Designing a minibinder for an Fe2OG dioxygenase domain

The binder covers a patch of helix, strand and loop on an Fe2OG dioxygenase domain-containing protein from Gammaproteobacteria. Hydrophobic side chains lie in the middle of this surface, with acidic ones at its edges. The binder has 67 residues and meets it with two helices.

Target sequence: MIVQDSFITDPEMLEAFVQQENWSDQMQEKTMWYPGWWVREPENLWERTIVSIWKNLVSDTSKIQGIEYWLNVVAAGDGMQWHFDKDETVYERDRTVISPAIGSVYYPVPHSVQGGYLEIQDEAREIERIAPVFNRMVIFQSDHLHRVSPVYAGPRFVFVTNIWTAKIPEAYQDDQQSTDAVEKSPDK

Starting binder: GPGGEAERRRIERLWIELVIDTASQFVDKLEKQVKKTSDPEELAEALSRIASHRGTIAEFKEKLAKV

Predicted structure:
């Protein structure tokens, strides 16, 4: 697990994160797929943010299938159950678990949140708790159990990514998947 | 500096407005759910969430007026 504060320093990006048009209903209701900067240029703010997060951290893209991403907003009074990330279409069909290699949570909005800790269970079953601090990047194994503790004062705005190596999740395997084909995983 | 403070206030207005807009969209969706649900437990949860979002909207409208 890696936690880095003051992660993005580009003032144009930081201003873009607080523009209403970049938090559309569609971006909040479904997961999206970016095949990677080695395949095509980013097409929106969030794909550009993926490049900012991952391009300097990833030395070899040859085994990466792509990056899954979505926006998550958790209101006061809400939280997230314990879960781990997986290909939900495959799991719902036959209970096979296929998971991303690694994930990230980024807090792009300056609003101060009370509660809403990202809680991650390690291999020893001890719980790491990470506060939702503005401009904090958290990189962790999203195939391990994790949750969001109750939010007392929100909303909690988050940008979520998963890097996939094992396969392209079924939801993204044809041209029609660019729409509302995938129900969002339990929020991070 | 004064230019730095004005820019910080402009950014603050933007994210406060984002919070208000986001919470308002949640209220709209929940109000549609309330009209369609017959399960008392789902109804009670939806009404509780609407009240929470409306509290957030009211709080942040007050903050916006002070920026």
């Amino acid at each position: 697990m890696i936690v880095q504060d003051s992660f993005i320093t580009d003032p144009e990006m930081l201003e873009a994160f607080v523009q209403q048009e970049n938090w559309s209903d569609q971006m909040q209701e479904k997961t999206m797929w970016y095949p990677g900067w080695w395949v095509r240029e980013p097409e929106n703010l969030w794909e550009r943010t993926i490049v900012s997060i991952w391009k300097n951290l990833v030395s070899d893209t040859s085994k990466i299938q792509g990056i899954e991403y979505w926006l998550n907003v958790v209101a006061a009074g809400d939280g997230m159950q314990w879960h781990f990330d997986k290909d939900e279409t495959v799991y719902e069909r036959d209970r096979t678990v296929i998971s991303p290699a690694i994930g990230s949570v980024y807090y792009p909005v300056p609003h101060s949140v009370q509660g809403g800790y990202l809680e991650i269970q390690d291999e020893a079953r001890e719980i790491e708790r990470i506060a939702p601090v503005f401009n904090r990047m958290v990189i962790f194994q999203s195939d391990h159990l994790h949750r969001v503790s109750p939010v007392y004062a929100g909303p909690r705005f988050v940008f979520v990514t998963n890097i996939w190596t094992a396969k392209i999740p079924e939801a993204y395997q044809d041209d029609q998947q660019s729409t509302d084909a995938v129900e969002k995983s339990p929020d991070k | 500096g004064p230019g730095g403070e004005a820019e910080r206030r402009r950014i603050e207005r933007l994210w406060i407005e984002l919070v208000i807009d986001t919470a308002s969209q949640f209220v709209d969706k929940l109000e549609k759910q309330v009209k369609k649900t017959s399960d008392p437990e789902e109804l009670a949860e939806a009404l509780s969430r609407i009240a929470s979002h409306r509290g957030t909207i009211a709080e942040f409208k007050e903050k916006l007026a002070k920026v």

All structures and binding effects here are computed estimates that only experiment could confirm. Mutations always refer to the binder, and each candidate is made from and compared with the current lead, initially the starting design.

Does predicted binding rise after L14A? No, it falls. On the first helix, binder L14 rests against target V18. The candidate has no reliable pose, but alanine is probably too short to cover that valine.

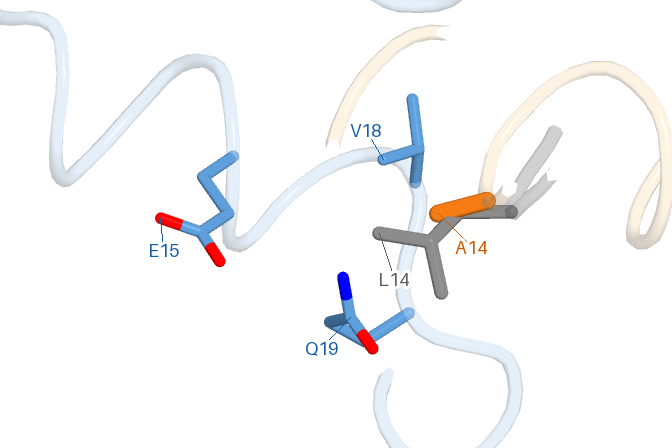
L14A near target E15, V18 and Q19, with the old side chain gray, the new one orange and target residues blue. Dashes in these pictures mark polar contacts in a single prediction; the text follows the consensus of the predictions, so the two can differ.

Is the binder predicted to be worse after E17Y/L18V/R49I/H53Q? Yes, far worse, with no dependable pose. In the lead, L18 nestles among target V18, Q20, W23, V109 and F157, while R49 forms a salt bridge with target D78. Valine shortens the first side chain and isoleucine removes the second's charge. Either could hurt, as could the other two mutations.

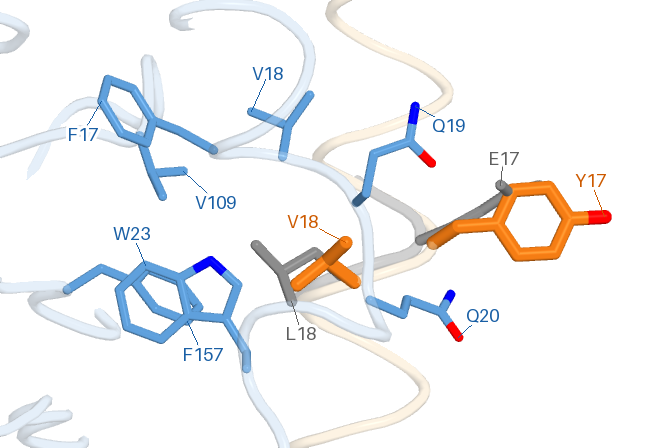
L18V and E17Y laid onto the lead's pose, near target V18, Q20, W23, V109 and F157.

Does V19E improve modelled binding? No, it makes it worse. Binder V19 lies against target P155 and F157. The new pose is uncertain, but a carboxylate would likely pay for shedding water beside these nonpolar rings.

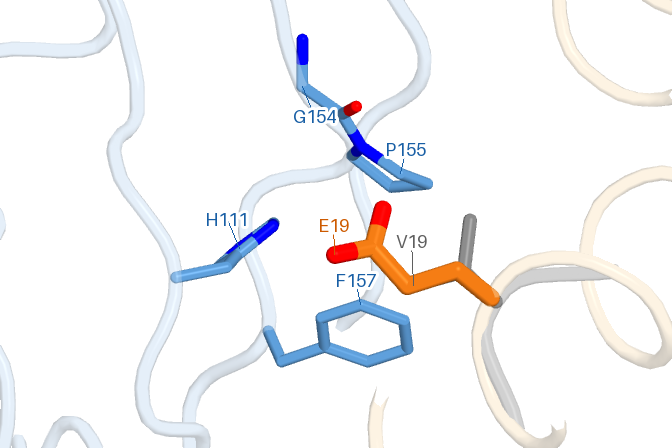
V19E beside target H111, G154, P155 and F157.

Is T22L expected to bind more tightly or more loosely? Much more loosely. Binder T22 fits against target V73 and F157, and no trustworthy pose emerges with leucine. A hydrophobic neighborhood does not guarantee room, and the longer side chain may simply not fit.

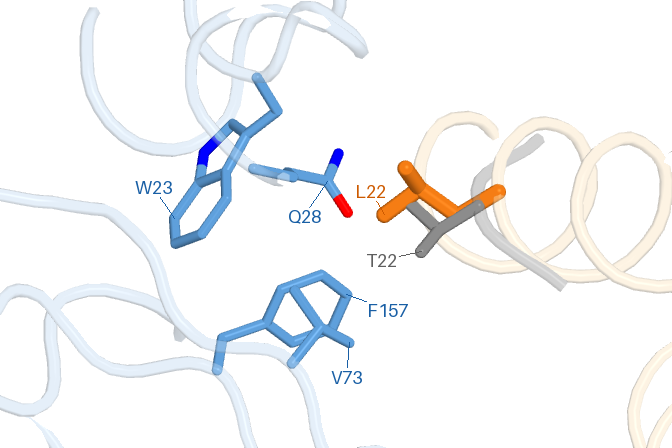
T22L laid onto the lead's pose, near target W23, Q28, V73 and F157.

Does computed binding rise with E7D/L18Y/R49K/F60Y? No, it drops, and the pose is unresolved. Aspartate keeps a negative charge near target E15, lysine keeps a positive one near target D78, and position 60, which meets target H111, gains a hydroxyl. Tyrosine could crowd the site L18 fills, though that mutation is not isolated.

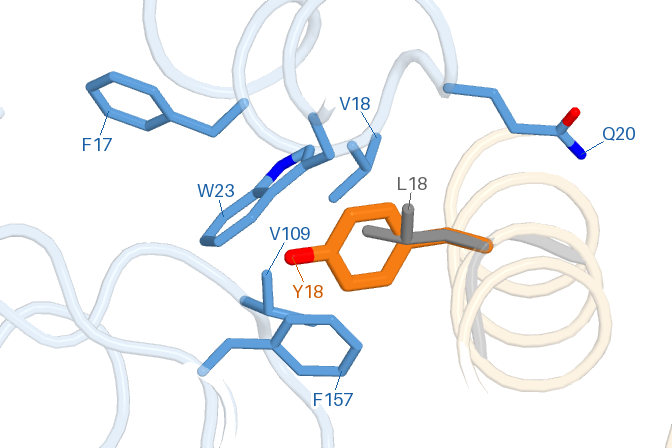
L18Y laid onto the lead's pose, among target F17, V18, Q20, W23, V109 and F157.

Does R49E leave a worse binder in the model? Yes, it does. Arginine on the second helix pairs with target D78, and glutamate reverses its charge. Repulsion is the natural inference, although there is no firm pose to show it.

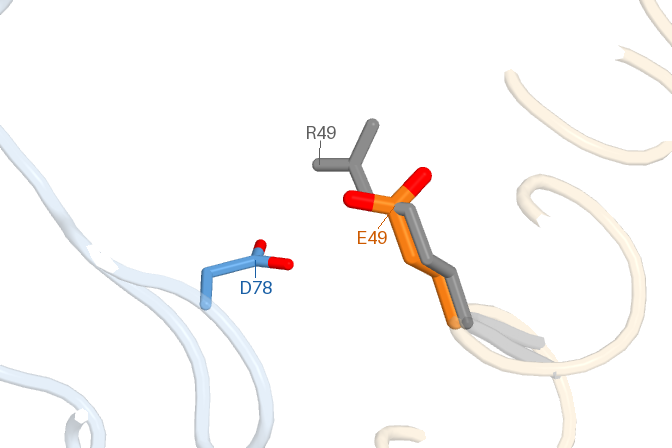
R49E laid onto the lead's pose, beside target D78.

Does L14I improve predicted binding? No, it is roughly neutral, and the lead stays. Isoleucine touches target V18 as leucine does, while contacts elsewhere are traded. Together with the alanine result, this suggests that reaching the valine matters more than exact shape.

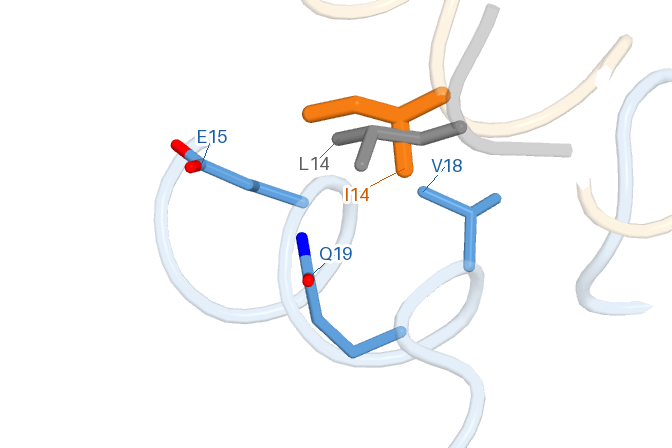
L14I near target E15, V18 and Q19.

Is I11E/L14K/E17K/R49I a tighter or a looser binder by prediction? Far looser, and it cannot be placed with confidence. Glutamate replaces the binder isoleucine lying against target E15, lysine brings charge beside target V18, and the salt bridge to target D78 is given up. With position 17 also changing, no single cause stands out.

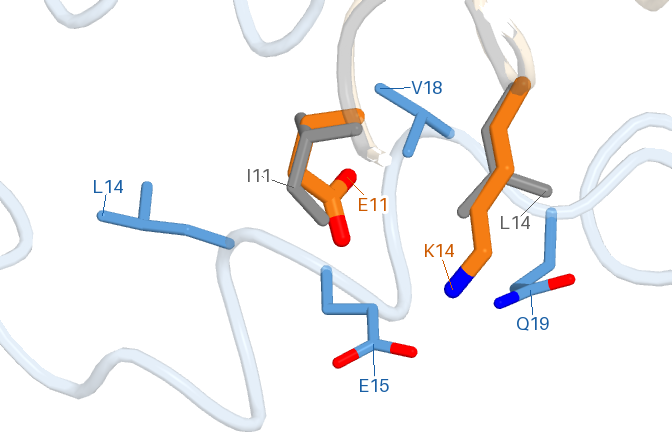
L14K and I11E laid onto the lead's pose, near target L14, E15, V18 and Q19.

Does modelled binding rise after H53N? Yes, greatly, and this becomes the current lead. On the second helix, histidine only grazes target A75, and asparagine grazes both A75 and A76. Binder V19 shifts from target P155 and F157 to H111, and binder S52 loses its hydrogen bond to the target A76 backbone. The smaller residue may sit more easily against the loop, but the contacts do not explain so large a gain.

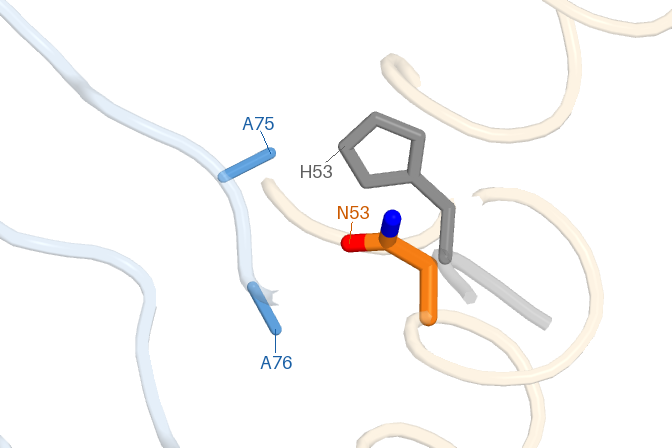
H53N beside target A75 and A76.

Is the binder expected to be worse after W15Y? Yes, far worse. Binder W15 lies against target V18, P110 and H111, and tyrosine touches the same residues. The contacts leave the loss unexplained, though tryptophan's broader ring may cover them more fully.

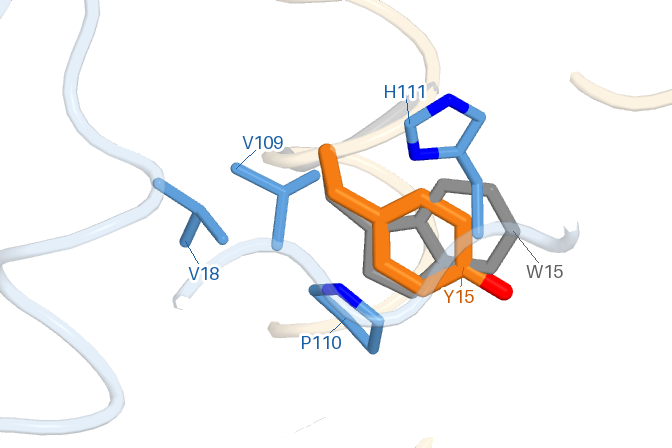
W15Y among target V18, V109, P110 and H111.

Does R49K improve computed binding? Yes, and it joins H53N in the current lead. Lysine keeps the salt bridge to target D78 and also settles against target G77 and D78, while binder N53 gains a hydrogen bond to the target A76 backbone. The slimmer cation seems to let the helix seat better. Notice that this same mutation was part of an earlier losing combination.

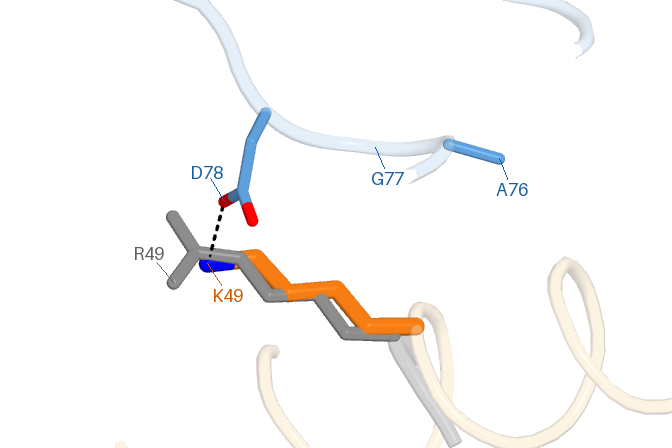
R49K beside target A76, G77 and D78.

Is R10L/A23E/N53H/T56S predicted to be tighter or looser? Looser. Leucine gives up binder R10's salt bridge with target E15, and histidine gives up the hydrogen bond to target A76. Glutamate presses against target P155, while serine loses threonine's faint contact with that loop. The lost polar bonds are plausible causes, but their shares cannot be separated.

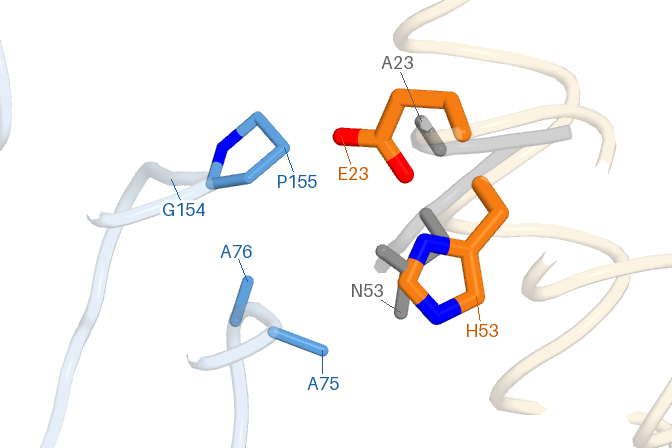
N53H and A23E near target A75, A76, G154 and P155.

Does predicted binding rise with E7Q/L18Y/V19S/F60W? No, it falls sharply. Binder Q7 gains hydrogen bonds to target P11 and E15, and W60 gains one to the target G154 backbone. However, Y18 loses leucine's contacts with target V18 and V109, and S19 only brushes the target. New bonds at the rim apparently cannot make up for poorer packing in the center.

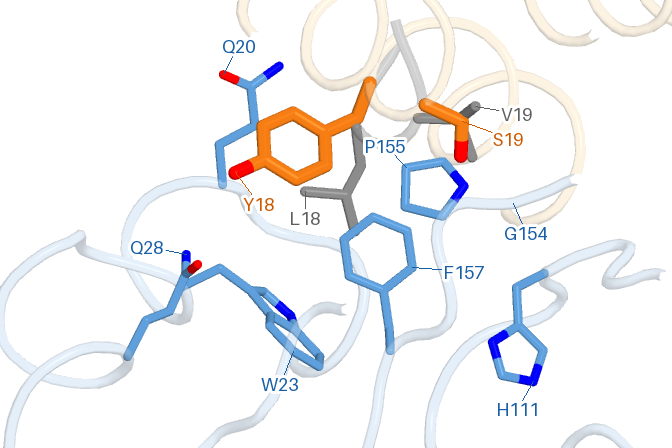
L18Y and V19S near target Q20, W23, H111, P155 and F157.

Is modelled binding worse after R10W/L18N/F26Y/K29R? Yes, much worse, with no credible pose. Tryptophan cannot keep the salt bridge to target E15, and asparagine puts a polar amide into the largely hydrophobic site of binder L18. Both are suspects, though the mutations at positions 26 and 29 may contribute.

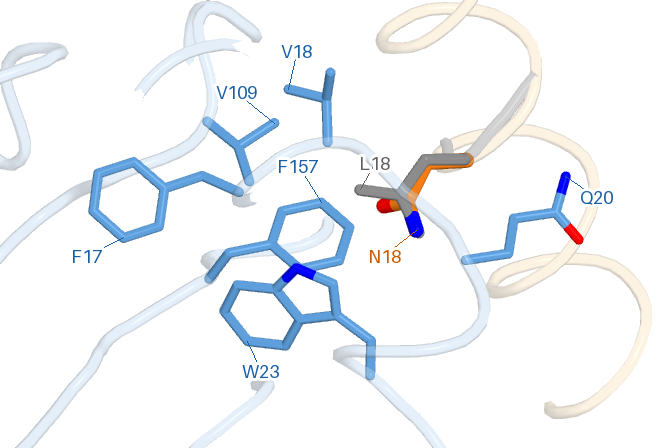
L18N laid onto the lead's pose, among target F17, V18, Q20, W23, V109 and F157.

Does E17L improve expected binding? No, it is about level, so the lead is unchanged. Glutamate and leucine alike just skim target Q20, which suggests that this binder side chain has little to do at the interface.

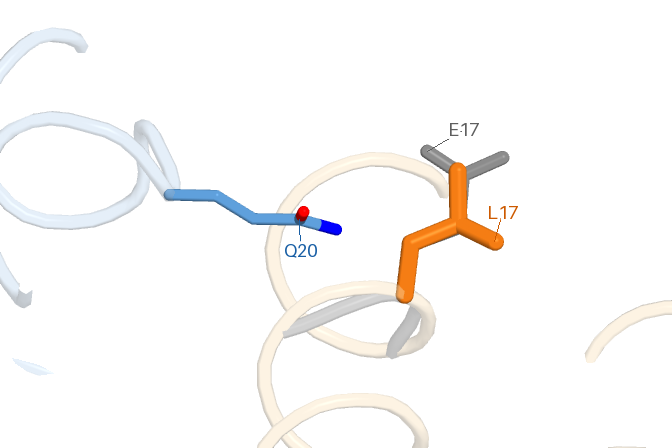
E17L beside target Q20.

Is E7Y/L14N/D21K/F26Y computed to be tighter or looser? Tighter, and it becomes the current lead. Binder Y7 removes a negative charge near target E15, lies against E15 and P11, and hydrogen bonds to the P11 backbone. N14 still reaches target V18, and K21 adds a hydrogen bond to target Q20. Y26 gives up phenylalanine's contacts with target V73, V74 and P155, keeps A75 and hydrogen bonds to D78. These changes suit the polar rim, but the credit belongs to the set.

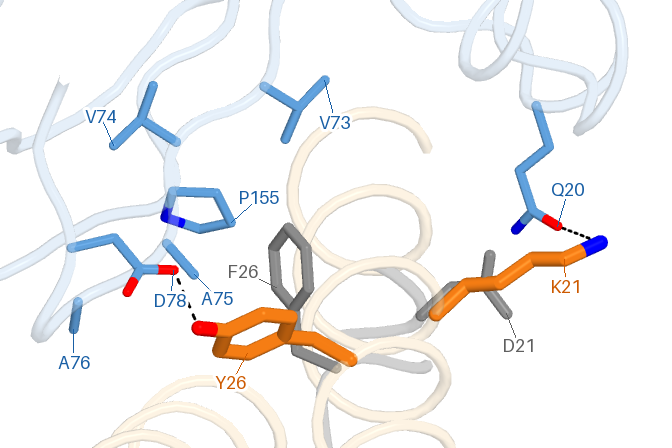
F26Y and D21K near target Q20, V73, V74, A75, D78 and P155.

The best design overall carries E7Y/L14N/D21K/F26Y/R49K/H53N. It has a confidently modelled interface and is predicted to bind far better than the start.

Final binder: GPGGEAYRRRIERNWIELVIKTASQYVDKLEKQVKKTSDPEELAEALSKIASNRGTIAEFKEKLAKV

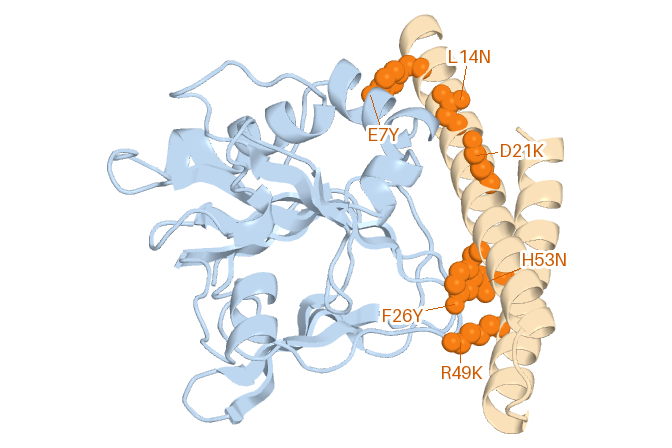
The final complex, with the target pale blue, the binder pale orange and side chains that differ from the start as orange spheres.

What does this target want from a binder? The predictions favor a closely fitted center on the first helix: tryptophan at 15 against target V18, P110 and H111, nonpolar valine at 19, and compact threonine at 22 near target P155 and F157. Leucine at 18 reaches target W23, V109 and F157, and every candidate replacing it fares worse, though always alongside other mutations. Position 14 appears to need enough length to touch target V18, while 17 tolerates leucine.

Around that center, the predictions favor partners for the target's acids and exposed backbone. On the second helix, these are lysine at 49 for target D78 and asparagine at 53 for the target A76 backbone. On the first, arginine stays at 10 for target E15, and tyrosines at 7 and 26 with lysine at 21 are supported as part of a group. The predictions argue against glutamate at 19 or 49, alanine at 14, tyrosine at 15, leucine at 22 and histidine at 53.